Editing a nanobody against a FAS1 domain-containing protein

The surface this nanobody covers on its target, a FAS1 domain-containing protein, centres on a hydrophobic stretch of loop and strand. Around it lie a tryptophan–proline loop and several charged side chains.

Target sequence: MKNKTIIENAKAAGEFNTLLKMLGKAGLTRKLNSKWPFTVFAPSDKAFAEVPPSELEKWMNNKERLEKILTYHVLQGLAMSADVKKMETVKTLHGRRLDINVTSKGIRVNGAKVLKPDIECSNGVIHIIDSVLTP

Starting nanobody: QVQLQESGGGLVQAGGSLRLSCAASGISVSKAVMAWYRQTPGKQRERIAIISISGVTNYVDSVKGRFTISRDDAKNTMYLQMNSLIPEDTAVYYCNLQRWENGDLREFWGRGTQVTVSS

Predicted starting complex, target first:
């Protein structure tokens, strides 16, 4: 939804409850509500279900680790899928890079499949991915 | 080297119009994401309009319907048409350009142009 922020769109979709909880815990919700253009590779709740619960609990109890995981999903800048397809790597807000692989079946970022690209928001774009990215 | 130069600012009465220009050199505007920001004293710079490489535009609510961002590739220039101006539009307006270079974001700013809307 072009008139809603990344956070507002994620809330409206109802499939990003774990991501939103983690963003709140890490103190990143305000940053991603800002008007700076962001690109978010957003794992759905289904993607988070593949993370062992003990690992997720460890992340939630370590704010520094949580922030590093979350910022690895974020680019500071607008990168539509057409731009991403032209990259071999891309620098994240974390600072470390994601590897980009493009085939006839779509885009993968560090092996995670982009399920639905180019969800336009007022402050950026969301690309839904099928697994959680870890730095 | 990339340079951005804004022009078209000035003093205007409420209800009036201005057209801001941002002339780019050293880079093609057709290959970049471009935006207009504005800043009032004591506040953070705010992006008010953005145009993607493919021409998709987006605006903050406070300027929707009044402001139009556009791009002229032949003149390598971005514009902001500002209509129905109100005193709250008084700010320094900045041109912004962003381009991905092999996964690295390069960002460039103009020097800014003052827009003052009197009642």
């Amino acid at each position: 939804m072009k008139n809603k922020t990344i956070i507002e769109n994620a809330k409206a979709a109802g499939e990003f409850n774990t991501l939103l909880k983690m963003l709140g815990k890490a103190g990143l919700t305000r940053k991603l509500n800002s008007k700076w253009p962001f690109t978010v590779f957003a794992p759905s709740d289904k993607a988070f279900a593949e993370v062992p619960p003990s690992e997720l609990e460890k992340w939630m109890n370590n704010k520094e680790r949580l922030e590093k995981i979350l910022t690895y999903h974020v680019l500071q800048g607008l990168a539509m899928s057409a731009d991403v397809k032209k990259m071999e790597t891309v620098k994240t807000l974390h600072g470390r890079r994601l590897d980009i692989n493009v085939t006839s079946k779509g885009i993968r970022v560090n092996g995670a499949k982009v399920l639905k690209p180019d969800i336009e928001c007022s402050n950026g774009v969301i690309h839904i991915i099928d697994s959680v990215l870890t730095p | 080297q990339v340079q951005l130069q804004e022009s078209g600012g000035g003093l205007v009465q409420a209800g009036g119009s201005l057209r801001l220009s941002c002339a780019a050199s050293g880079i093609s505007v057709s290959k970049a994401v471009m935006a207009w920001y504005r800043q009032t004293p004591g506040k953070q710079r705010e992006r008010i309009a953005i145009i993607s490489i493919s021409g998709v535009t987006n605006y903050v609510d406070s300027v929707k319907g009044r402001f139009t961002i556009s791009r002229d590739d032949a003149k390598n220039t971005m514009y902001l048409q500002m209509n129905s101006l109100i005193p709250e539009d008084t700010a320094v307006y900045y041109c912004n350009l962003q381009r991905w270079e092999n996964g690295d974001l390069r960002e460039f700013w103009g020097r800014g142009t003052q827009v003052t809307v009197s009642s």

Numbering runs sequentially along each chain and follows no antibody scheme. All structures and binding effects here are computed, not measured.

At the start, the binder's CDR3 rests Trp100 against target Leu75, Leu78, Met87 and Val90, while binder Asp104 forms a salt bridge with target Arg97. Each mutant is built from and compared with the template, the best design so far. Edited residues always belong to the binder.

1. With p.Ser52Gly, predicted binding is about the same. This CDR2 position only grazes target Leu78 as either serine or glycine, so the hydroxyl seems to contribute little. The template keeps serine.

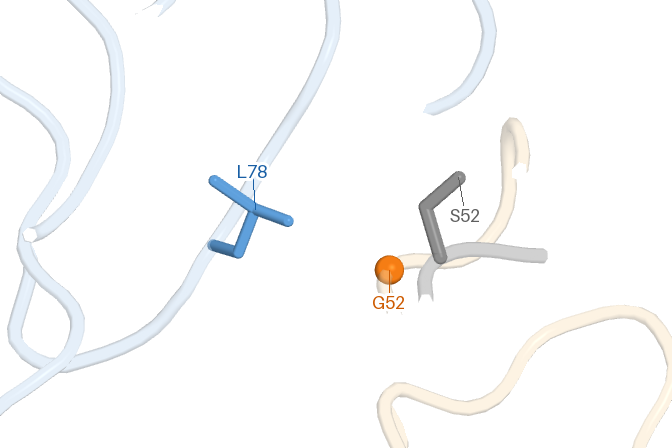
The p.Ser52Gly edit beside target Leu78, with the old side chain gray, the new one orange and target residues blue. Only one of the repeated predictions is pictured each time, with dashes for its possible hydrogen bonds; only those that persist from model to model count as bonds in the text.

2. The p.Asn58His mutant is predicted to bind more tightly. In CDR2, Asn58 hydrogen-bonds to the backbone of target Lys2. Histidine instead bonds to the backbone of target Cys121 and Ser122 and lies against Ser122. A ring offering both polar atoms and a packing surface probably suits this loop. His58 enters the template.

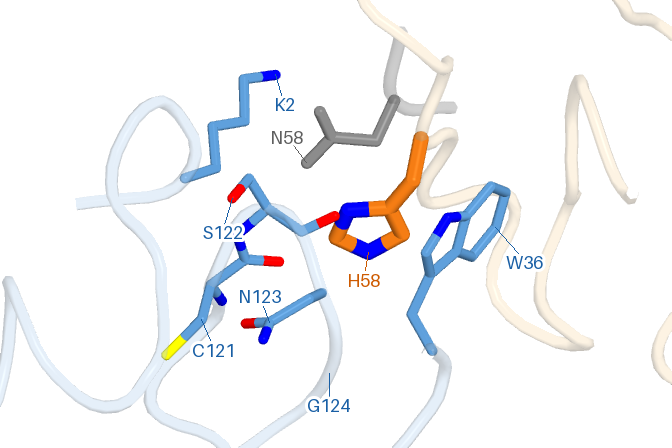
The p.Asn58His edit with target Lys2, Trp36, Cys121 and Ser122.

3. Combining p.Lys31Arg, p.Val33Asp and p.Ser52Leu gives a poorer predicted binder. In CDR1, position 31 has no lasting contact either way, while Asp33 replaces a light touch on target Leu78 with a negative charge near target Asp83. Leu52 settles against target Leu78, but binder His58 loses its bond to target Cys121. Repulsion and the lost bond may outweigh the added packing.

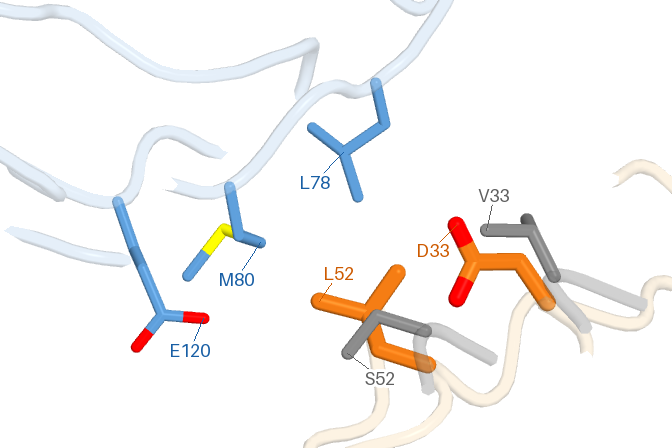
The p.Ser52Leu and p.Val33Asp edits with target Leu78, Met80 and Glu120.

4. Alone, p.Val33Asp comes out behind in the prediction. Aspartate presses on target Leu78, which valine only brushes in the template, and binder His58 again loses its bond to target Cys121. In this setting, drawing a carboxylate away from water to meet a hydrocarbon plausibly costs more than it returns.

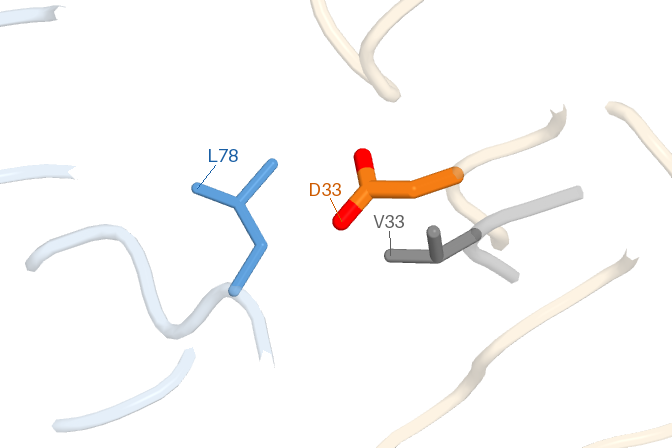
The p.Val33Asp edit beside target Leu78.

5. For p.Arg99Pro, p.Glu101Leu and p.Asn102Arg, all in CDR3, the predicted effect is strongly negative. Arg99 and Glu101 have no stable target partners, and Asn102 bonds to target Arg97 through its own backbone. The mutant cannot be placed reliably, so its contacts offer no explanation, though proline might distort the loop.

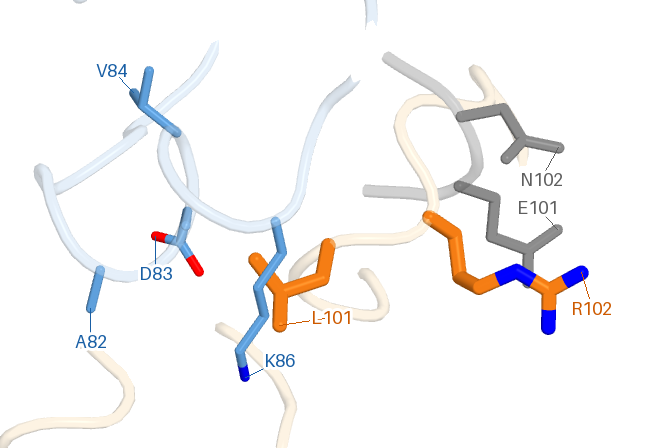
The p.Asn102Arg and p.Glu101Leu edits overlaid on the template's pose, with target Asp83 and Lys86.

6. A mutant carrying p.Ile50Leu, p.Gly103Ala, p.Asp104Glu and p.Leu105Gln is predicted to bind far more weakly. In the template, CDR2's Ile50 leans on target Trp36 and Pro37, Gly103 shares a backbone hydrogen bond with target Lys91, Asp104 pairs with target Arg97, and Leu105 skims target Gln76 and Gly77. The mutant's placement is uncertain, and no single edit can be blamed.

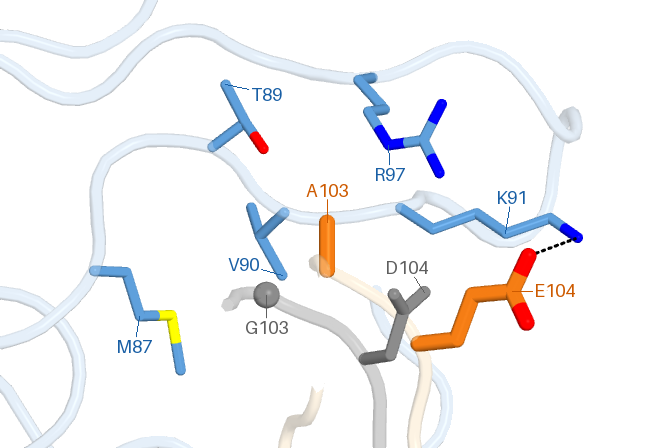
The p.Gly103Ala and p.Asp104Glu edits with target Val90, Lys91 and Arg97.

7. Together, p.Val56Tyr, p.Trp100Val, p.Gly103Val and p.Asp104Tyr come out far behind in the prediction. They alter CDR2's contact with target Glu120 along with the core CDR3 contacts, and no dependable binding mode emerges. Valine probably cannot cover the hydrophobic patch as tryptophan does, and tyrosine lacks the charge to pair with target Arg97.

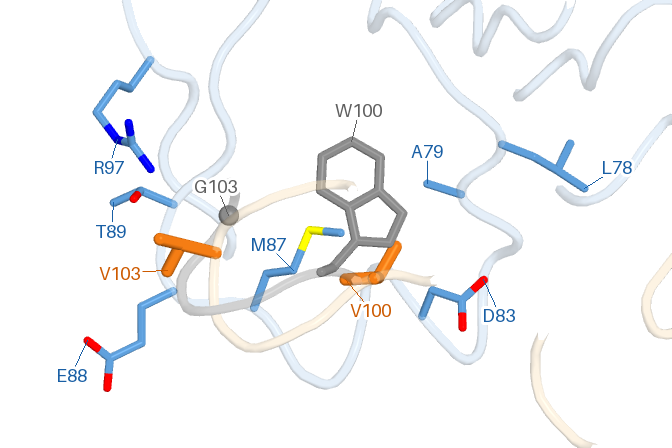
The p.Trp100Val and p.Gly103Val edits with target Leu78, Met87 and Arg97.

8. The set p.Ile53Phe, p.His58Lys, p.Asn102Asp and p.Gly103Asp makes a much poorer predicted binder. Ile53 in CDR2 hardly reaches target Asp83, whereas His58, Asn102 and Gly103 all hydrogen-bond to the target. Losing the histidine ring or crowding the glycine site could matter, but the modelled complex is too uncertain to tell.

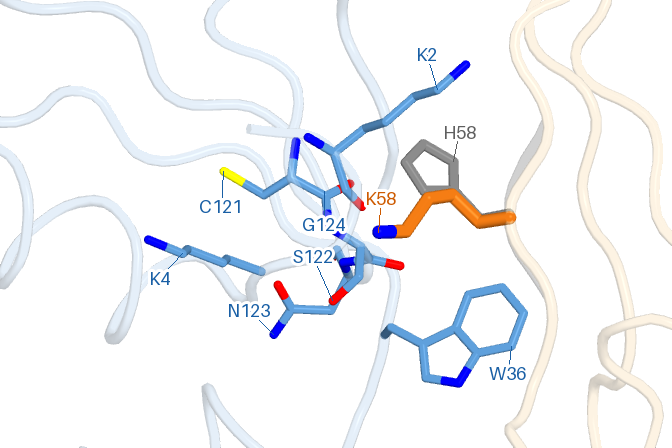
The p.His58Lys edit overlaid on the template's pose, with target Lys2, Cys121 and Ser122.

9. With p.Val33Asp, p.Ile53Ser, p.Trp100Ile and p.Asn102Arg, the predicted effect is large and negative. The template's Trp100 both spans the hydrophobic patch and hydrogen-bonds to the backbone of target Leu78. Isoleucine is smaller and has no side-chain donor, making it a suspect. However, Asp33 is already unfavorable alone, and the new contacts cannot be established.

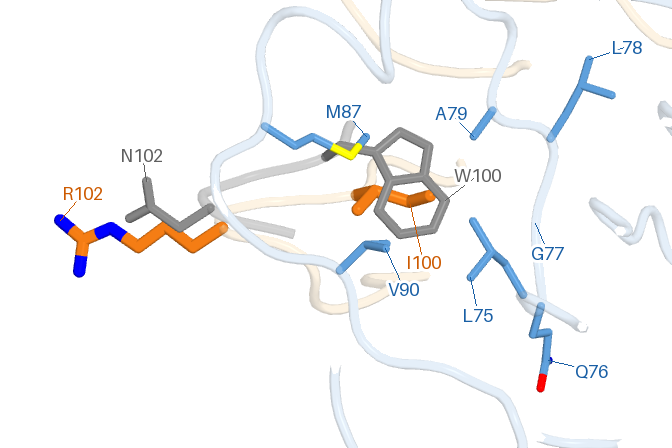
The p.Trp100Ile and p.Asn102Arg edits with target Leu75, Leu78, Met87 and Val90.

10. Introducing p.Ile50Val, p.Ile53Tyr and p.Asn102His yields a mutant predicted to bind more weakly. Tyr53 gains packing against target Met80 and Asp83, and His102 keeps the backbone bond to target Arg97. The shorter Val50, however, lets go of target Trp36 and Pro37. Binder His58 also loses target Cys121, and binder Lys31 approaches the like-charged target Lys86. These costs apparently exceed the gains.

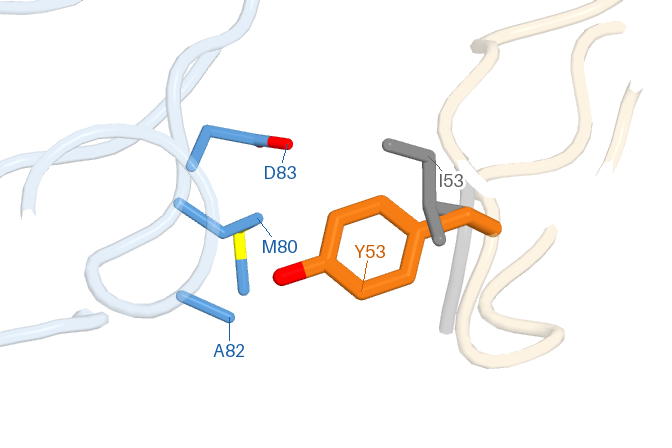
The p.Ile53Tyr edit with target Met80, Ala82 and Asp83.

11. The single edit p.Gly103Ile comes out far behind in the prediction. Glycine bonds backbone to backbone with target Lys91, while the mutant finds no convincing position on the target. That close approach may leave no room for a branched side chain, or may need backbone angles that glycine adopts most easily.

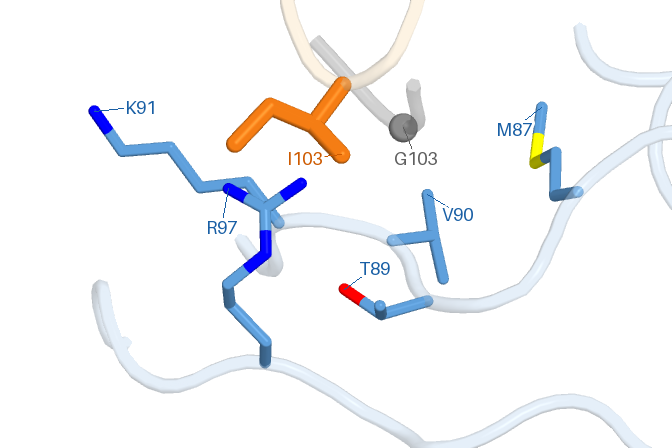
The p.Gly103Ile edit overlaid on the template's pose, with target Val90, Lys91 and Arg97.

12. The mutant with p.Ser52Arg, p.Asp104Pro and p.Leu105Ile is a far poorer predicted binder. Ser52 and Leu105 make only glancing contacts, but Asp104 supplies the salt bridge to target Arg97. Proline removes that charge and constrains the backbone, a possible cause that the unreliable mutant model cannot confirm.

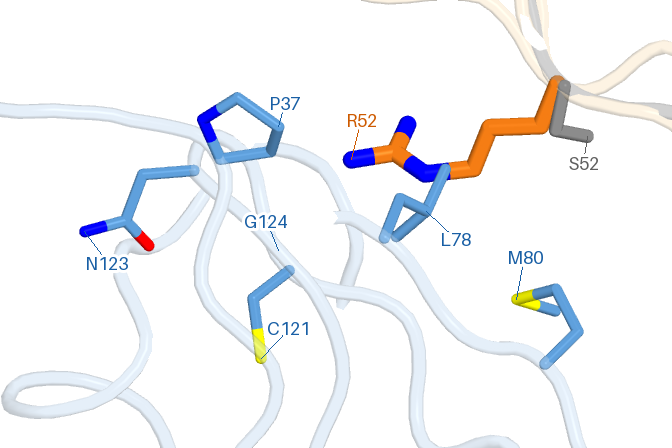
The p.Ser52Arg edit overlaid on the template's pose, with target Pro37, Leu78 and Met80.

13. After p.Val33Tyr, p.Gly103Leu and p.Leu105Tyr, the nanobody is predicted to bind much more weakly. Large rings replace residues that lightly touch the target's Gln76 to Leu78 stretch, and the bound arrangement becomes unclear. Bulk at position 103, beside target Lys91, may be enough to explain this, as mutant 11 suggests.

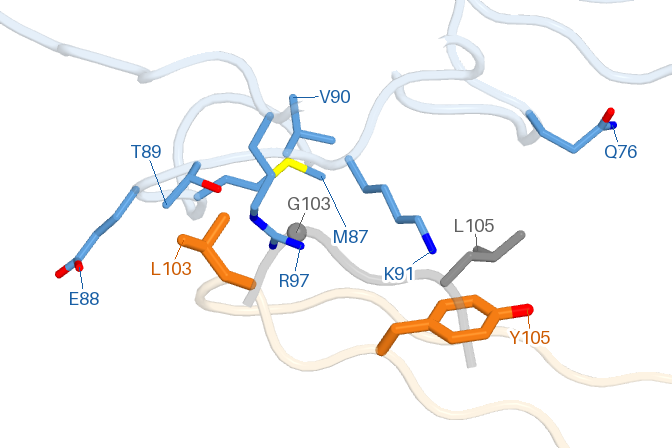
The p.Gly103Leu and p.Leu105Tyr edits overlaid on the template's pose, with target Gln76, Lys91 and Arg97.

14. The predicted effect of p.Ser52Gly, p.Ile53Val, p.Asn102Arg and p.Asp104Ala is strongly negative. Positions 52 and 53 keep their faint contacts, and Arg102 retains the backbone bond to target Arg97. Ala104, though, scarcely reaches that arginine. The lost salt bridge is the likeliest cause, perhaps compounded by Arg102's positive charge, although neither edit is tested alone.

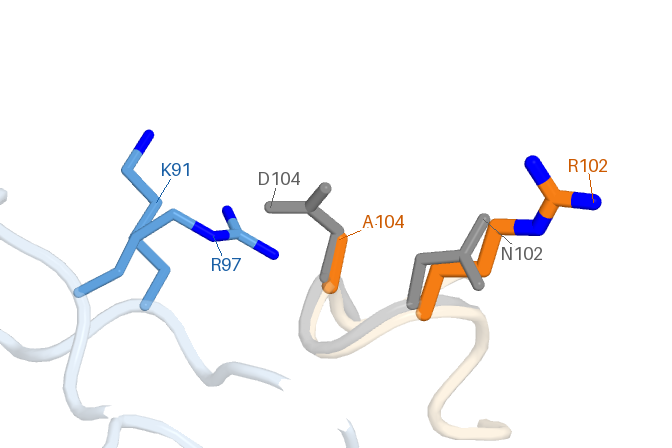
The p.Asn102Arg and p.Asp104Ala edits with target Lys91 and Arg97.

15. By itself, p.Asp104Glu comes out roughly level in the prediction. Glutamate preserves the salt bridge to target Arg97 and adds packing against target Lys91 without evident benefit. Charge seems to matter more than length here. The template keeps aspartate.

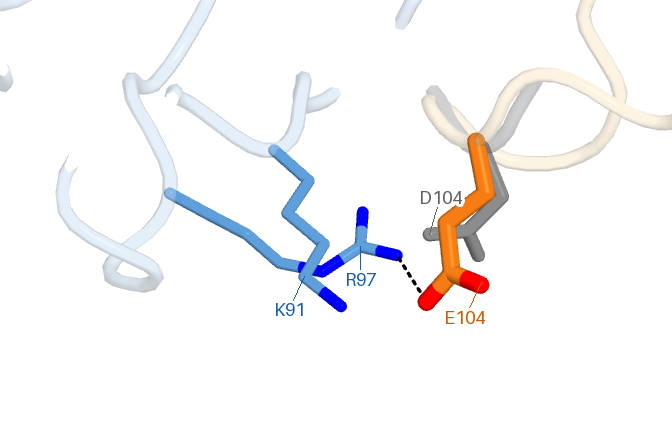
The p.Asp104Glu edit with target Lys91 and Arg97.

16. Combining p.Lys31Arg, p.Val33Asp, p.Ser52Leu and p.Ser54Thr gives a better predicted binder. Where CDR2's Ser54 has no lasting contact, Thr54 nestles against target Leu78, Met80 and Glu120, and its backbone bonds to target Lys2. Leu52 meets target Pro37 and Leu78, and binder Val56 shifts from target Glu120 to Lys2 and Ser122. The gain comes despite Arg31 nearing target Lys86 and binder His58 losing target Cys121. Only p.Ser54Thr separates this mutant from mutant 3, so it makes the difference in this background, perhaps because its extra methyl group helps reseat CDR2. All four edits join the template.

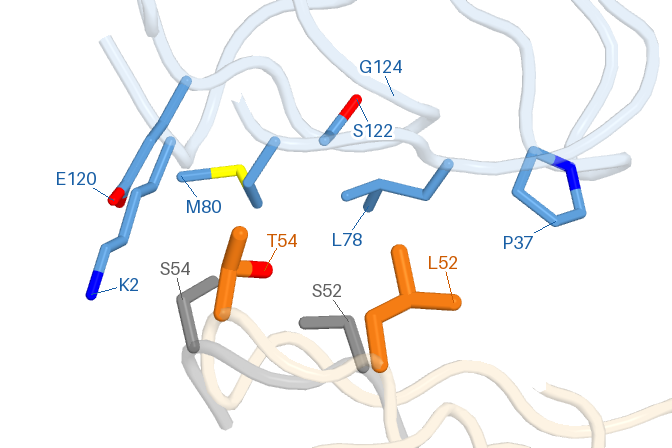
The p.Ser54Thr and p.Ser52Leu edits with target Lys2, Pro37, Leu78, Met80 and Glu120, the earlier binder overlaid on the new pose.

17. With p.Met34Leu, p.Ile53Leu and p.Asn102Gly, the mutant comes out ahead in the prediction. Position 34 in CDR1 has no steady target partner, and Leu53 rests on target Leu78 as isoleucine does. Gly102 gives up the backbone bond to target Arg97 and just brushes target Lys86 and Met87. Elsewhere, binder Arg31 trades its proximity to target Lys86 for a salt bridge with target Asp83, and framework Arg47 bonds to the backbone of target Trp36. Target Leu78 gains packing from binder Asp33 but loses it from Leu52 and Thr54. The benefit may therefore be indirect, and cannot be assigned to one edit. All three are carried forward.

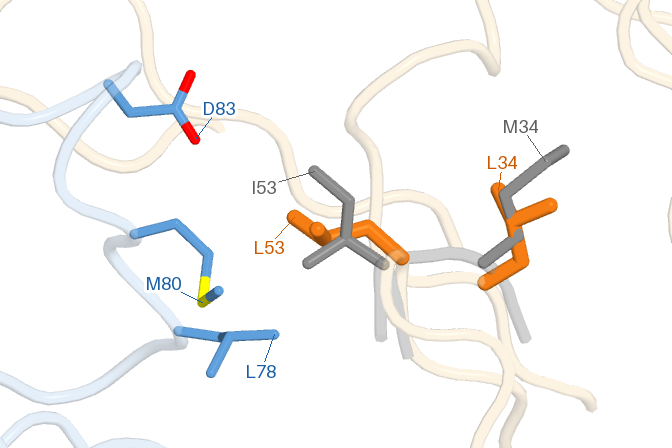
The p.Ile53Leu and p.Met34Leu edits with target Leu78, Met80 and Asp83.

18. The p.Asp33Glu mutant is predicted to bind more weakly. Both acids lie against target Leu78, and binder Leu52 regains packing there. However, binder Arg31 again nears target Lys86, and binder Arg47 loses its bond to target Trp36. The longer side chain may nudge the nanobody out of register, and the template keeps Asp33.

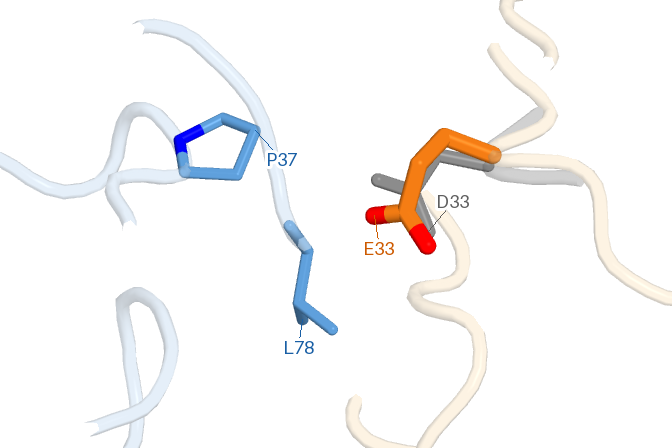
The p.Asp33Glu edit with target Pro37 and Leu78.

The best design overall is mutant 17, predicted to bind far more tightly than the start, with a confidently modelled interface. It carries p.Lys31Arg, p.Val33Asp, p.Met34Leu, p.Ser52Leu, p.Ile53Leu, p.Ser54Thr, p.Asn58His and p.Asn102Gly.

Final sequence: QVQLQESGGGLVQAGGSLRLSCAASGISVSRADLAWYRQTPGKQRERIAIILLTGVTHYVDSVKGRFTISRDDAKNTMYLQMNSLIPEDTAVYYCNLQRWEGGDLREFWGRGTQVTVSS

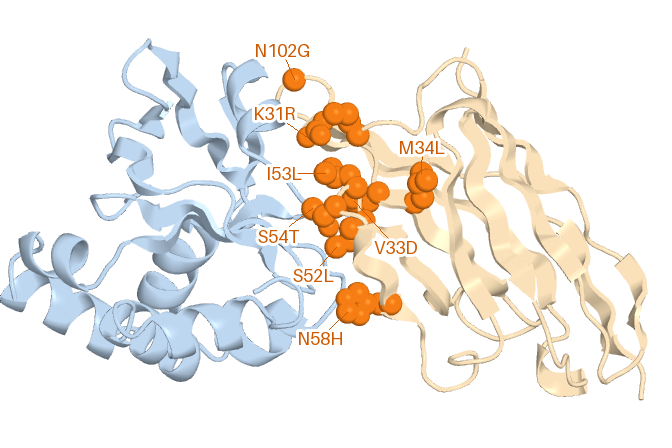
The whole final complex, with the target pale blue, the binder pale orange and side chains that differ from the start as orange spheres.

For this target, the predictions favor a CDR3 with tryptophan at 100 over the hydrophobic patch, glycine at 103 for a close backbone approach, and either acid at 104 facing target Arg97. In CDR2, they favor aliphatic side chains at 50, 52 and 53 against target Trp36, Pro37 and Leu78, threonine at 54 against target Met80 and Glu120, and Val56 and His58 at target Ser122. At the edges, binder Arg31 pairs with target Asp83, and binder Arg47 bonds to target Trp36.

The predictions argue against bulk at 103 and glutamate at 33, where even aspartate is accepted only alongside the reworked CDR2. On the less direct evidence of combined edits, they also discourage shrinking Trp100 or Ile50 and removing the negative charge at 104.